Client: One tryptophan stands out at this site, on a strand among arginines, glutamine and lysine. What is the target, and what already faces that tryptophan?

Consultant: The target is the ribonuclease P protein component from an Anaerolineae bacterium, the protein partner of an RNA enzyme that trims transfer RNA precursors. A tyrosine on the binder's second strand packs against the tryptophan. The binder is a 92-residue minibinder. Its first helix crosses a greasy patch ringed by basic residues, its strands run beside the tryptophan, and its third helix covers one end of the target's first helix. The structures are computed, and so is every gain or loss in binding, so read each one as a forecast and not a measurement.

Client: These are the two chains, with the starting design as the first reference.
Target: MLDRPLRLRRDADFARVRSLGKQWRHPLLTLAYAPNALDHNRYGFVTTRRLGNAVTRNRAKRLMREIIRLAHSRLQTGLDIVLIARQELIEQPFQIIQAAIHSLLSRAHLWVEGIEPK
Starting binder: DDIEFTSDGYFDFFELLERNGFIALDEEDYRTVITGSPRAAIEFFVRQYRRLRRRAGDDPEGRAFLANLVQAFFALLPEEEDRRRFRERLRQ

Computed backbone of the complex, before any changes:
Amino acid sequence: MLDRPLRLRRDADFARVRSLGKQWRHPLLTLAYAPNALDHNRYGFVTTRRLGNAVTRNRAKRLMREIIRLAHSRLQTGLDIVLIARQELIEQPFQIIQAAIHSLLSRAHLWVEGIEPK
Amino acid sequence: DDIEFTSDGYFDFFELLERNGFIALDEEDYRTVITGSPRAAIEFFVRQYRRLRRRAGDDPEGRAFLANLVQAFFALLPEEEDRRRFRERLRQ
């Protein structure tokens, strides 16, 4: 599980990332990020009411969190990063969602140099 | 089916703006920009803001959500004339 300091929690920070951050889109989800003034990353996970009931939305958030937990030590630091699930992510297996997130991280150039998952 | 006063809600609100043609992702910059008329975007925002403000009433979470939403939208307005108009419209 991601530590409490690594969780993006304040609504203002989510709003800032949405308004001023850079965005990279994938059929399953969107990655948005913006610099912060910290020595570490913070991660937010967003689902909307359109994605389904609470159980479905919570599953999506849990999968995205776990994928980031496994990758986070290989990412550049000083960023607020938000993953926004799209409808198409629902019902996808873990491996498919992980590949999508890794693709977004690569396209946005967020891996530490010389460290890449497959 | 309406905007929640949560972190998810900011993304739903900006999606509403995008679906209605008031913002888009700049493909060269990867950042959100206002498309078309900033005046029209402001008027649409103000209509939704007033609706949400009525729903929020005195709820502190709703009021905080709206304050943050205003700041986030304000940040997208490039010209001082648009920023001035936005402030004026919010007072009404």

Client: The first design is Y10F + L25N. The binder's Tyr10, on the first helix, packs on target Asp11 and Ala15. Its Leu25, on the first strand, packs on target Gln23 and Arg25. Real talk, is Y10F + L25N bad news for binding?

Consultant: Yes, predicted binding suffers, and the reference stays as it is. Phe10 now packs on Ala15 and Arg18, while the Asn25 side chain hydrogen-bonds to the backbone of Gln23. One likely reason is that the short, polar asparagine gives up leucine's greasy packing, but the pair can't be split.

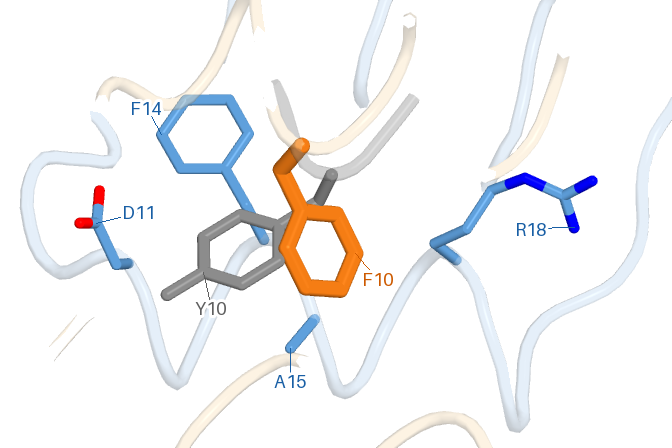
Y10F beside target residues Asp11, Phe14, Ala15 and Arg18, with the old side chain in gray, the new one in orange and the target in blue. These views use one predicted model apiece and draw its polar contacts as dashes; a bond that most other predictions lack is treated as absent in the text.

Client: L25F changes Leu25 alone, the residue packed on target Gln23 and Arg25. In which direction does L25F push binding?

Consultant: Downward, by a large predicted margin, so the reference is kept. Phe25 still packs on both residues, but the binder's Arg31 loses its side-chain hydrogen bond to the backbone of target Leu20. Perhaps the bulkier ring fits poorly and disturbs its surroundings.

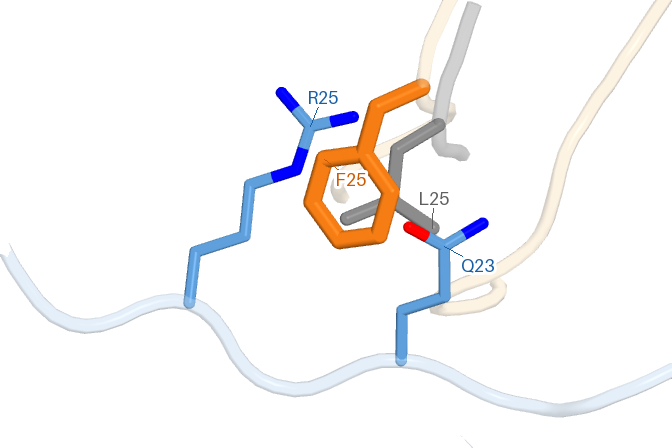
L25F beside target residues Gln23 and Arg25.

Client: Now F11Y + R31L. Phe11, on the first helix, packs on target Phe14, Arg18, Val46, Val82 and Ile84. Arg31, on the second strand, hydrogen-bonds to the backbone of Leu20 and packs on Lys22, despite the like charge. Would ordering F11Y + R31L give me a better binder than I have now?

Consultant: No, a worse binder is predicted, and the reference holds. Tyr11 keeps all of Phe11's contacts. Leu31 still packs on Lys22 but can't make the hydrogen bond to Leu20. That lost bond may contribute, though the added hydroxyl at position 11 could also be to blame.

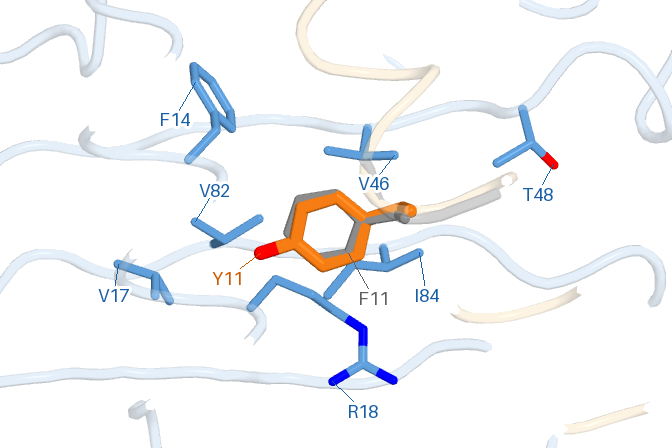
F11Y beside target residues Phe14, Arg18, Val46, Val82 and Ile84.

Client: R19Q + N68I touches two helices. Arg19, on the first, sits near target Arg50, like charge beside like. Asn68, on the third, packs on target Ala12. What is the net effect on binding when the reference is altered this way?

Consultant: A net loss in predicted binding, so the reference is unchanged. Gln19 has no steady contact with the target, and Ile68 packs on Asp11 and Ala12. Elsewhere, the binder's Asp8 and Ala72 lose hydrogen bonds to Thr47 and Ser19. A greasy isoleucine beside charged Asp11 may be a poor match, but neither mutation is isolated.

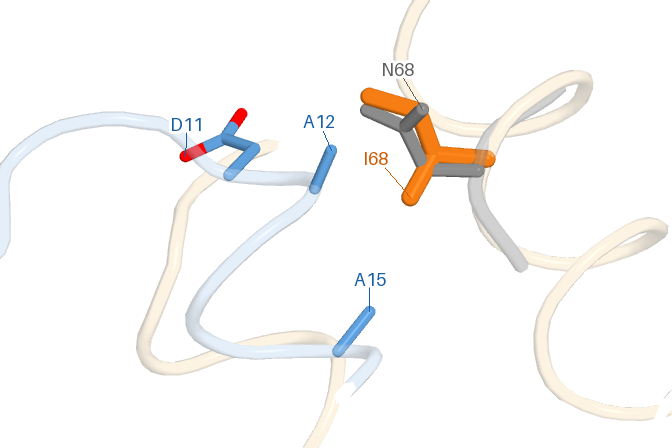
N68I beside target residues Asp11, Ala12 and Ala15.

Client: Y10F + T32F takes Tyr10, packed on target Asp11 and Ala15, and Thr32 on the second strand, whose side chain hydrogen-bonds to target Arg18 and Gln23. Is that bad news?

Consultant: Yes, binding is predicted to suffer badly, and the reference stays. Phe10 keeps the same packing. Phe32 packs on Arg18 and Gln23 but loses both hydrogen bonds. A large greasy ring probably suits this spot less than a small polar side chain, though Y10F may share the blame.

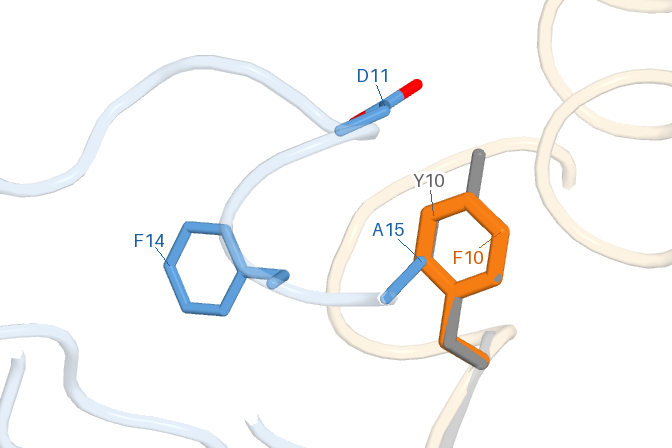
Y10F beside target residues Asp11, Phe14 and Ala15.

Client: F11M is a single mutation at Phe11, which packs on target Phe14, Arg18, Val46, Val82 and Ile84. Which way does it push binding?

Consultant: Sharply downward in the predictions, so Phe11 stays in the reference. Met11 still packs on Phe14, Arg18 and Val46 but no longer on Val82 or Ile84. The likely reason is that methionine, without an aromatic ring, fills this greasy pocket less well.

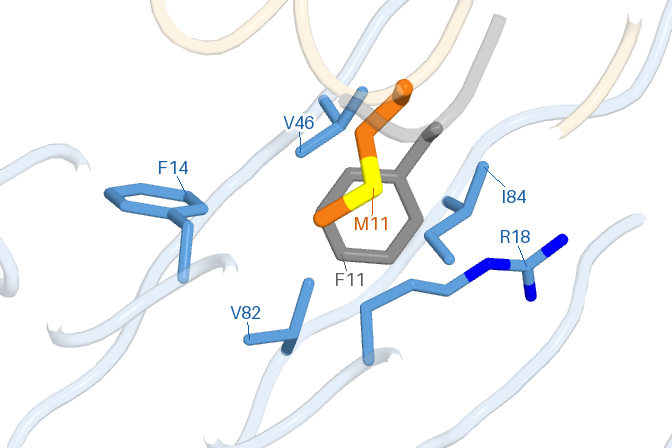
F11M beside target residues Phe14, Arg18, Val46, Val82 and Ile84.

Client: S7H + L25Q is another pair. Ser7, on the first helix, makes a backbone hydrogen bond to target Asp11 and packs on Phe14. Leu25 packs on target Gln23 and Arg25. Would ordering this pair give me a better binder?

Consultant: No, an equivalent one is expected, and the reference isn't replaced. His7 keeps the hydrogen bond and packs on both Asp11 and Phe14. Gln25 packs on Gln23 and hydrogen-bonds to its backbone, but leaves Arg25. Some contacts nearby are lost, so gains and losses may simply cancel.

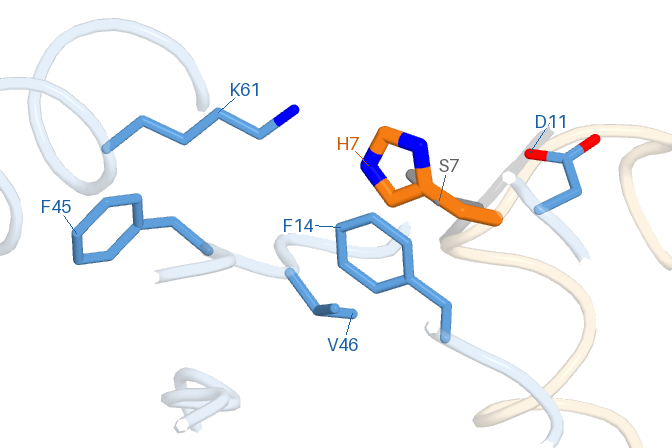
S7H beside target residues Asp11, Phe14, Phe45, Val46 and Lys61.

Client: D29Y sits in the loop before the second strand, where Asp29 only grazes target Lys22. What is the net effect of D29Y?

Consultant: A net loss in predicted binding, leaving the reference as it was. Tyr29 grazes Lys22 just as lightly, so the contacts don't explain the drop.

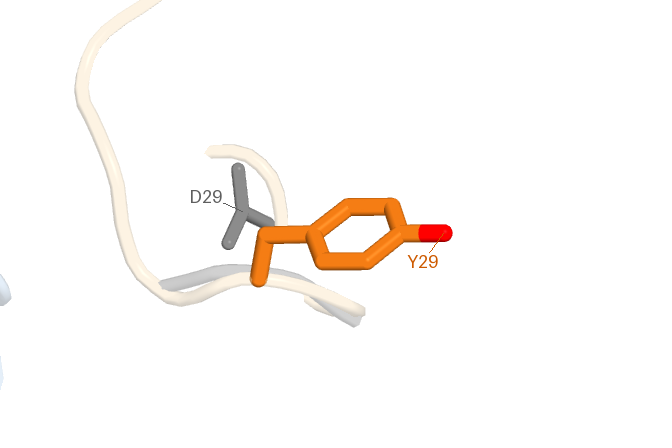
D29Y, with no target residue close enough to be drawn.

Client: I23E is on the first strand, where Ile23 makes only slight contact with target Arg18. Real talk, is I23E bad news for binding?

Consultant: Yes, very bad news by prediction, and Ile23 remains in the reference. The model doesn't settle on a trustworthy placement for this variant, so its new contacts can't be read. Swapping a greasy side chain for a charged one may upset the binder itself, but that is a guess.

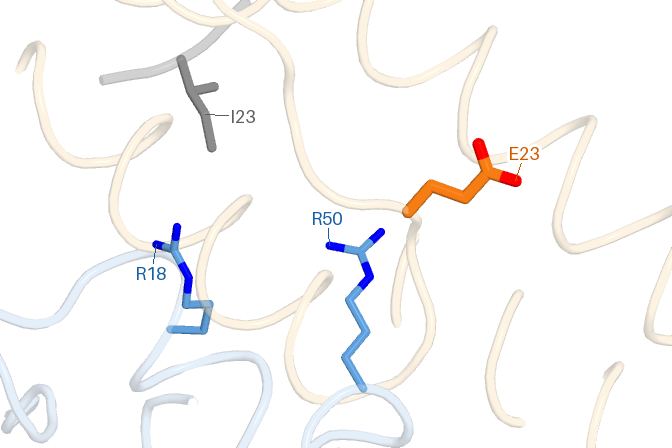
I23E laid onto the earlier design's pose, beside target residues Arg18 and Arg50.

Client: Y30R replaces the tyrosine that faces the tryptophan. Tyr30, on the second strand, packs on target Lys22 and Trp24 and pairs backbone to backbone with Gln23. In which direction does Y30R push binding?

Consultant: Upward, a plain predicted gain, so Y30R is carried forward as the new reference. Arg30 keeps the packing and the backbone pairing, and its side chain adds a hydrogen bond to the backbone of Gln23. It also comes near target Arg107, a like charge. A long, flexible polar side chain seems to suit this strand.

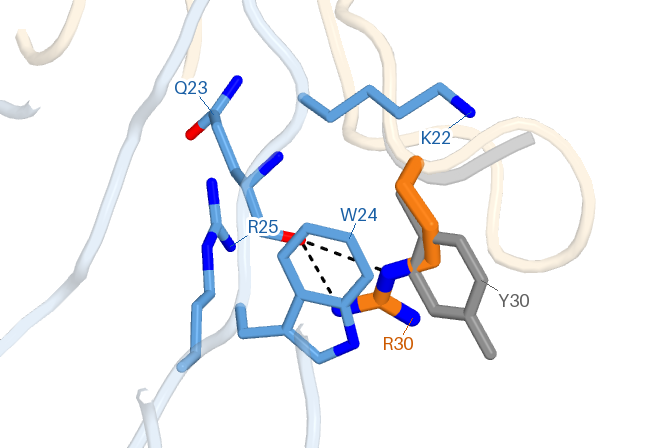
Y30R beside target residues Lys22, Gln23, Trp24 and Arg25.

Client: With Arg30 in place, consider T32W + A72G. Thr32 hydrogen-bonds to target Arg18 and Gln23. Ala72, on the third helix, packs on Ala15 and makes a backbone hydrogen bond to Ser19. Would I get a better binder?

Consultant: No, a much worse one is predicted, and the reference with Arg30 stands. Trp32 packs on Arg18, Ser19 and Gln23 and hydrogen-bonds to the backbone of Arg18, while Gly72 only brushes Ser19. The binder's Glu4 and Asp8 also lose salt bridges to Arg57. Tryptophan's bulk may be too much here, but A72G could contribute.

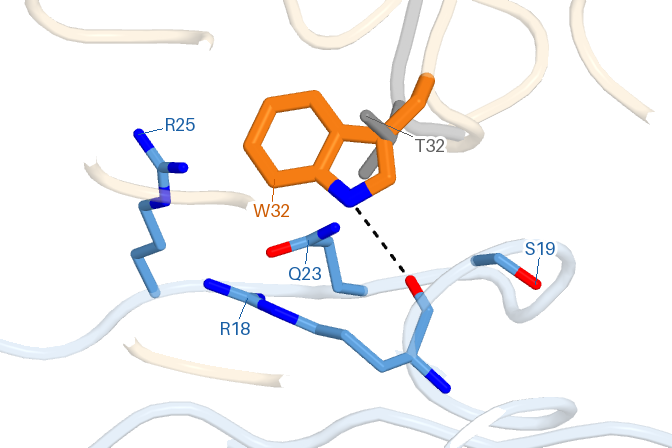
T32W beside target residues Arg18, Ser19, Gln23 and Arg25.

Client: Y10V + N68S returns to two earlier positions. Tyr10 packs on target Asp11 and Ala15, and Asn68 packs on Ala12. What is the net effect?

Consultant: A net gain in predicted binding, plain in size, so both mutations join Arg30 in the new reference. Val10 packs on the same two residues. Ser68 packs on Asp11 and Ala12, and its side chain hydrogen-bonds to the backbone of Ala12. Smaller side chains may let the two helices settle better, but the credit belongs to the pair.

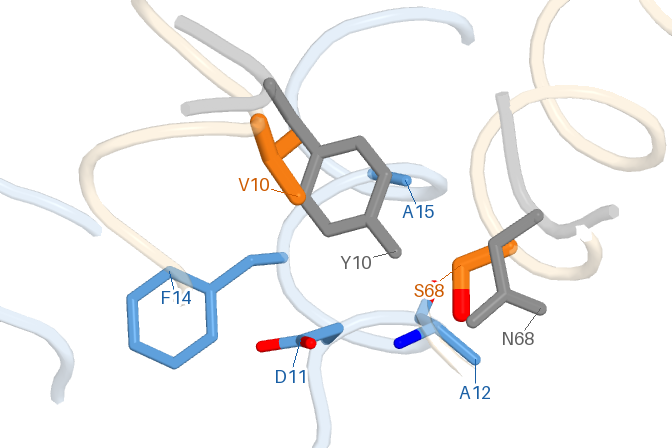
Y10V + N68S beside target residues Asp11, Ala12, Phe14 and Ala15.

Client: D2Q is in the loop at the binder's start, where the backbone of Asp2 hydrogen-bonds to target Arg49. Is D2Q bad news?

Consultant: No, it's neutral news in the predictions, and the reference keeps Asp2. Gln2 only skims Arg49, without the hydrogen bond. That contact is probably worth little at this outer edge.

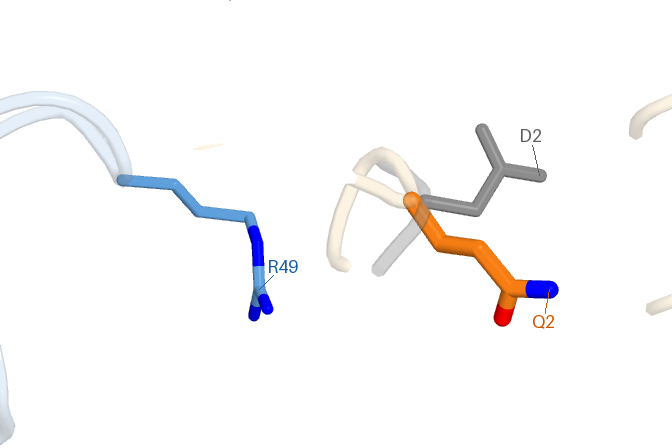
D2Q beside target residue Arg49.

Client: D2E + L76F pairs that loop position with Leu76 on the third helix. Asp2 has its backbone hydrogen bond to Arg49, and Leu76 packs on target Ser19. Which way does binding go?

Consultant: Nowhere; it is predicted to stay put, and so does the reference. Glu2 keeps the hydrogen bond, and Phe76 still packs on Ser19. Thr32 and Ala72 each lose a hydrogen bond to the target, so the contacts alone don't explain the level result.

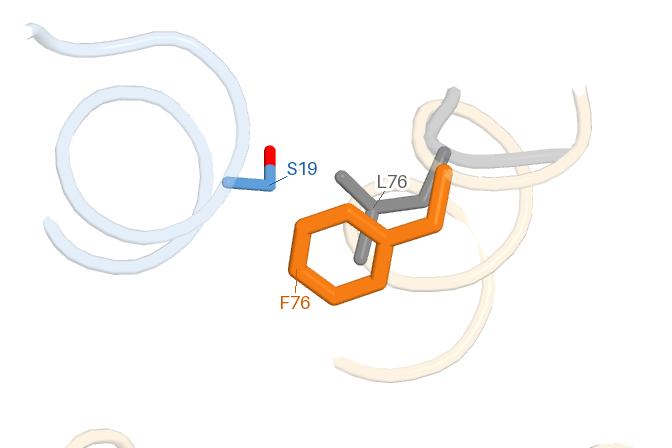
L76F beside target residue Ser19.

Client: E4G + R30Q removes two charges. Glu4, in the first loop, packs on target Arg49 and forms a salt bridge with Arg57. Arg30 packs on Lys22 and Trp24, and hydrogen-bonds to Gln23 through both backbone and side chain. Would this give me a better binder?

Consultant: No, an equivalent binder is predicted, and the reference is retained. Gly4 has no steady contact. Gln30 keeps the backbone pairing and the packing on Trp24, but not its side-chain bond or its hold on Lys22. Glutamine is also long and polar, which may be why it serves here.

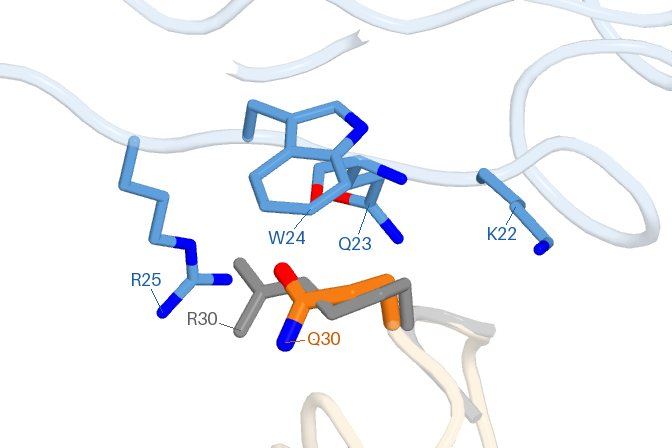
R30Q beside target residues Lys22, Gln23, Trp24 and Arg25.

Client: D29A + A75V combines the loop residue that grazes target Lys22 with Ala75, on the third helix, which packs on Leu20. What is the net effect?

Consultant: No net effect is predicted, so the reference doesn't change. Ala29 still grazes Lys22, and Val75 still packs on Leu20. With the contacts so similar, a level result is unsurprising.

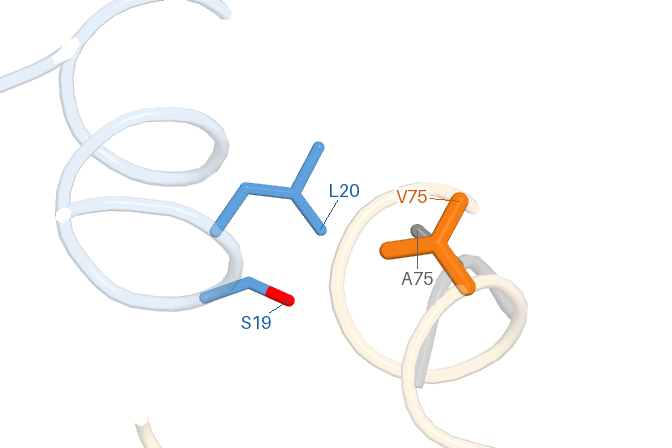
A75V beside target residues Ser19 and Leu20.

Client: I3Q + F14E changes Ile3, a loop residue with no steady target contact, and Phe14, on the first helix, which packs on target Arg18 and Ser19. Real talk, bad news?

Consultant: Yes, predicted binding suffers heavily, and the reference keeps both residues. Gln3 still has no steady contact. Glu14 packs on Arg18 and forms a salt bridge with it, but leaves Ser19, while Val10 and Phe11 each lose some packing. The new salt bridge probably doesn't make up for the lost aromatic bulk, though I3Q may also matter.

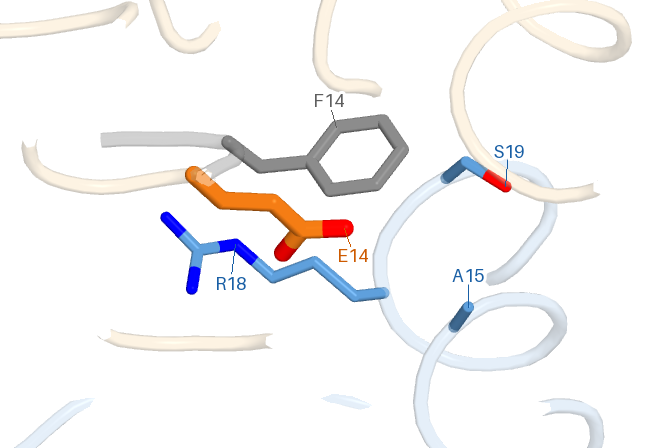
F14E beside target residues Ala15, Arg18 and Ser19.

Client: R30G + S68N again takes Arg30, with its packing on target Lys22 and Trp24 and its hydrogen bonds to Gln23, and Ser68, which packs on Asp11 and Ala12 and hydrogen-bonds to the backbone of Ala12. In which direction does the pair push binding?

Consultant: Downward, a plain predicted loss, so the reference stands. Gly30 keeps only the backbone pairing with Gln23, and Asn68 packs only on Ala12. Losing the whole side chain at position 30 is a likely cost, but the two changes can't be separated.

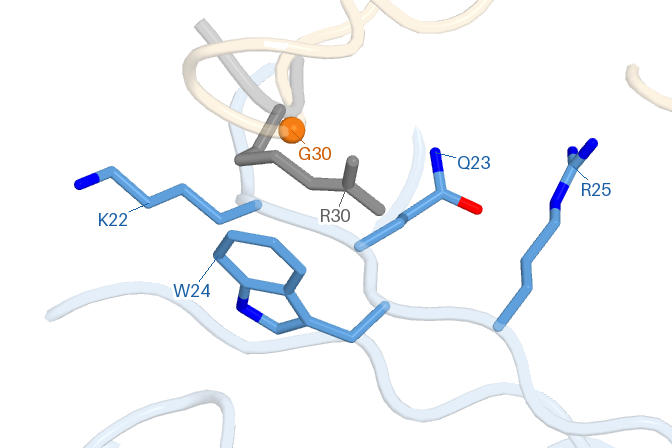
R30G beside target residues Lys22, Gln23, Trp24 and Arg25.

Client: Which design comes out best overall?

Consultant: The one carrying Y30R, Y10V and N68S. It is predicted to bind far better than the starting design, though whether it binds at all is unknown.
Final binder: DDIEFTSDGVFDFFELLERNGFIALDEEDRRTVITGSPRAAIEFFVRQYRRLRRRAGDDPEGRAFLASLVQAFFALLPEEEDRRRFRERLRQ

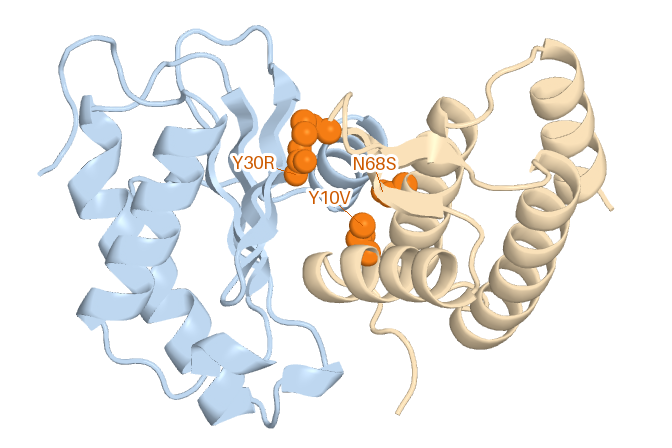
The whole final complex, with the target in pale blue, the binder in pale orange and the side chains that differ from the start as orange spheres.

Client: What does this target want from a binder?

Consultant: The predictions favor an aromatic anchor first. Phe11 fills the greasy pocket formed by Phe14, Arg18, Val46, Val82 and Ile84, and methionine alone is much worse there. Phe14 of the binder also seems to need its greasy bulk over target Arg18 and Ser19, since the pair that put glutamate there falls far.

On the strands, the predictions favor a long polar side chain at position 30, beside Lys22, Gln23 and Trp24. Arginine beats tyrosine there, and glutamine holds level in a pair. Position 32 looks best small and polar, near Arg18 and Gln23, as both pairs bringing in a large aromatic do much worse. Leucine suits position 25, where phenylalanine alone is costly, and position 23 should stay greasy.

Where the first and third helices meet Asp11, Ala12 and Ala15, valine at 10 with serine at 68 is favored, as a pair. The edges are more forgiving: changes at 2, 4, 7, 75 and 76 cost nothing noticeable in the combinations tried. Position 29 accepts alanine in a pair, but not tyrosine alone.

What to avoid is extra bulk at 25 and 32, a charge at 23, and trading the aromatic at 14 for a salt bridge. A contact that survives a mutation is no guarantee either: Phe25 keeps its packing and is still predicted to bind far worse.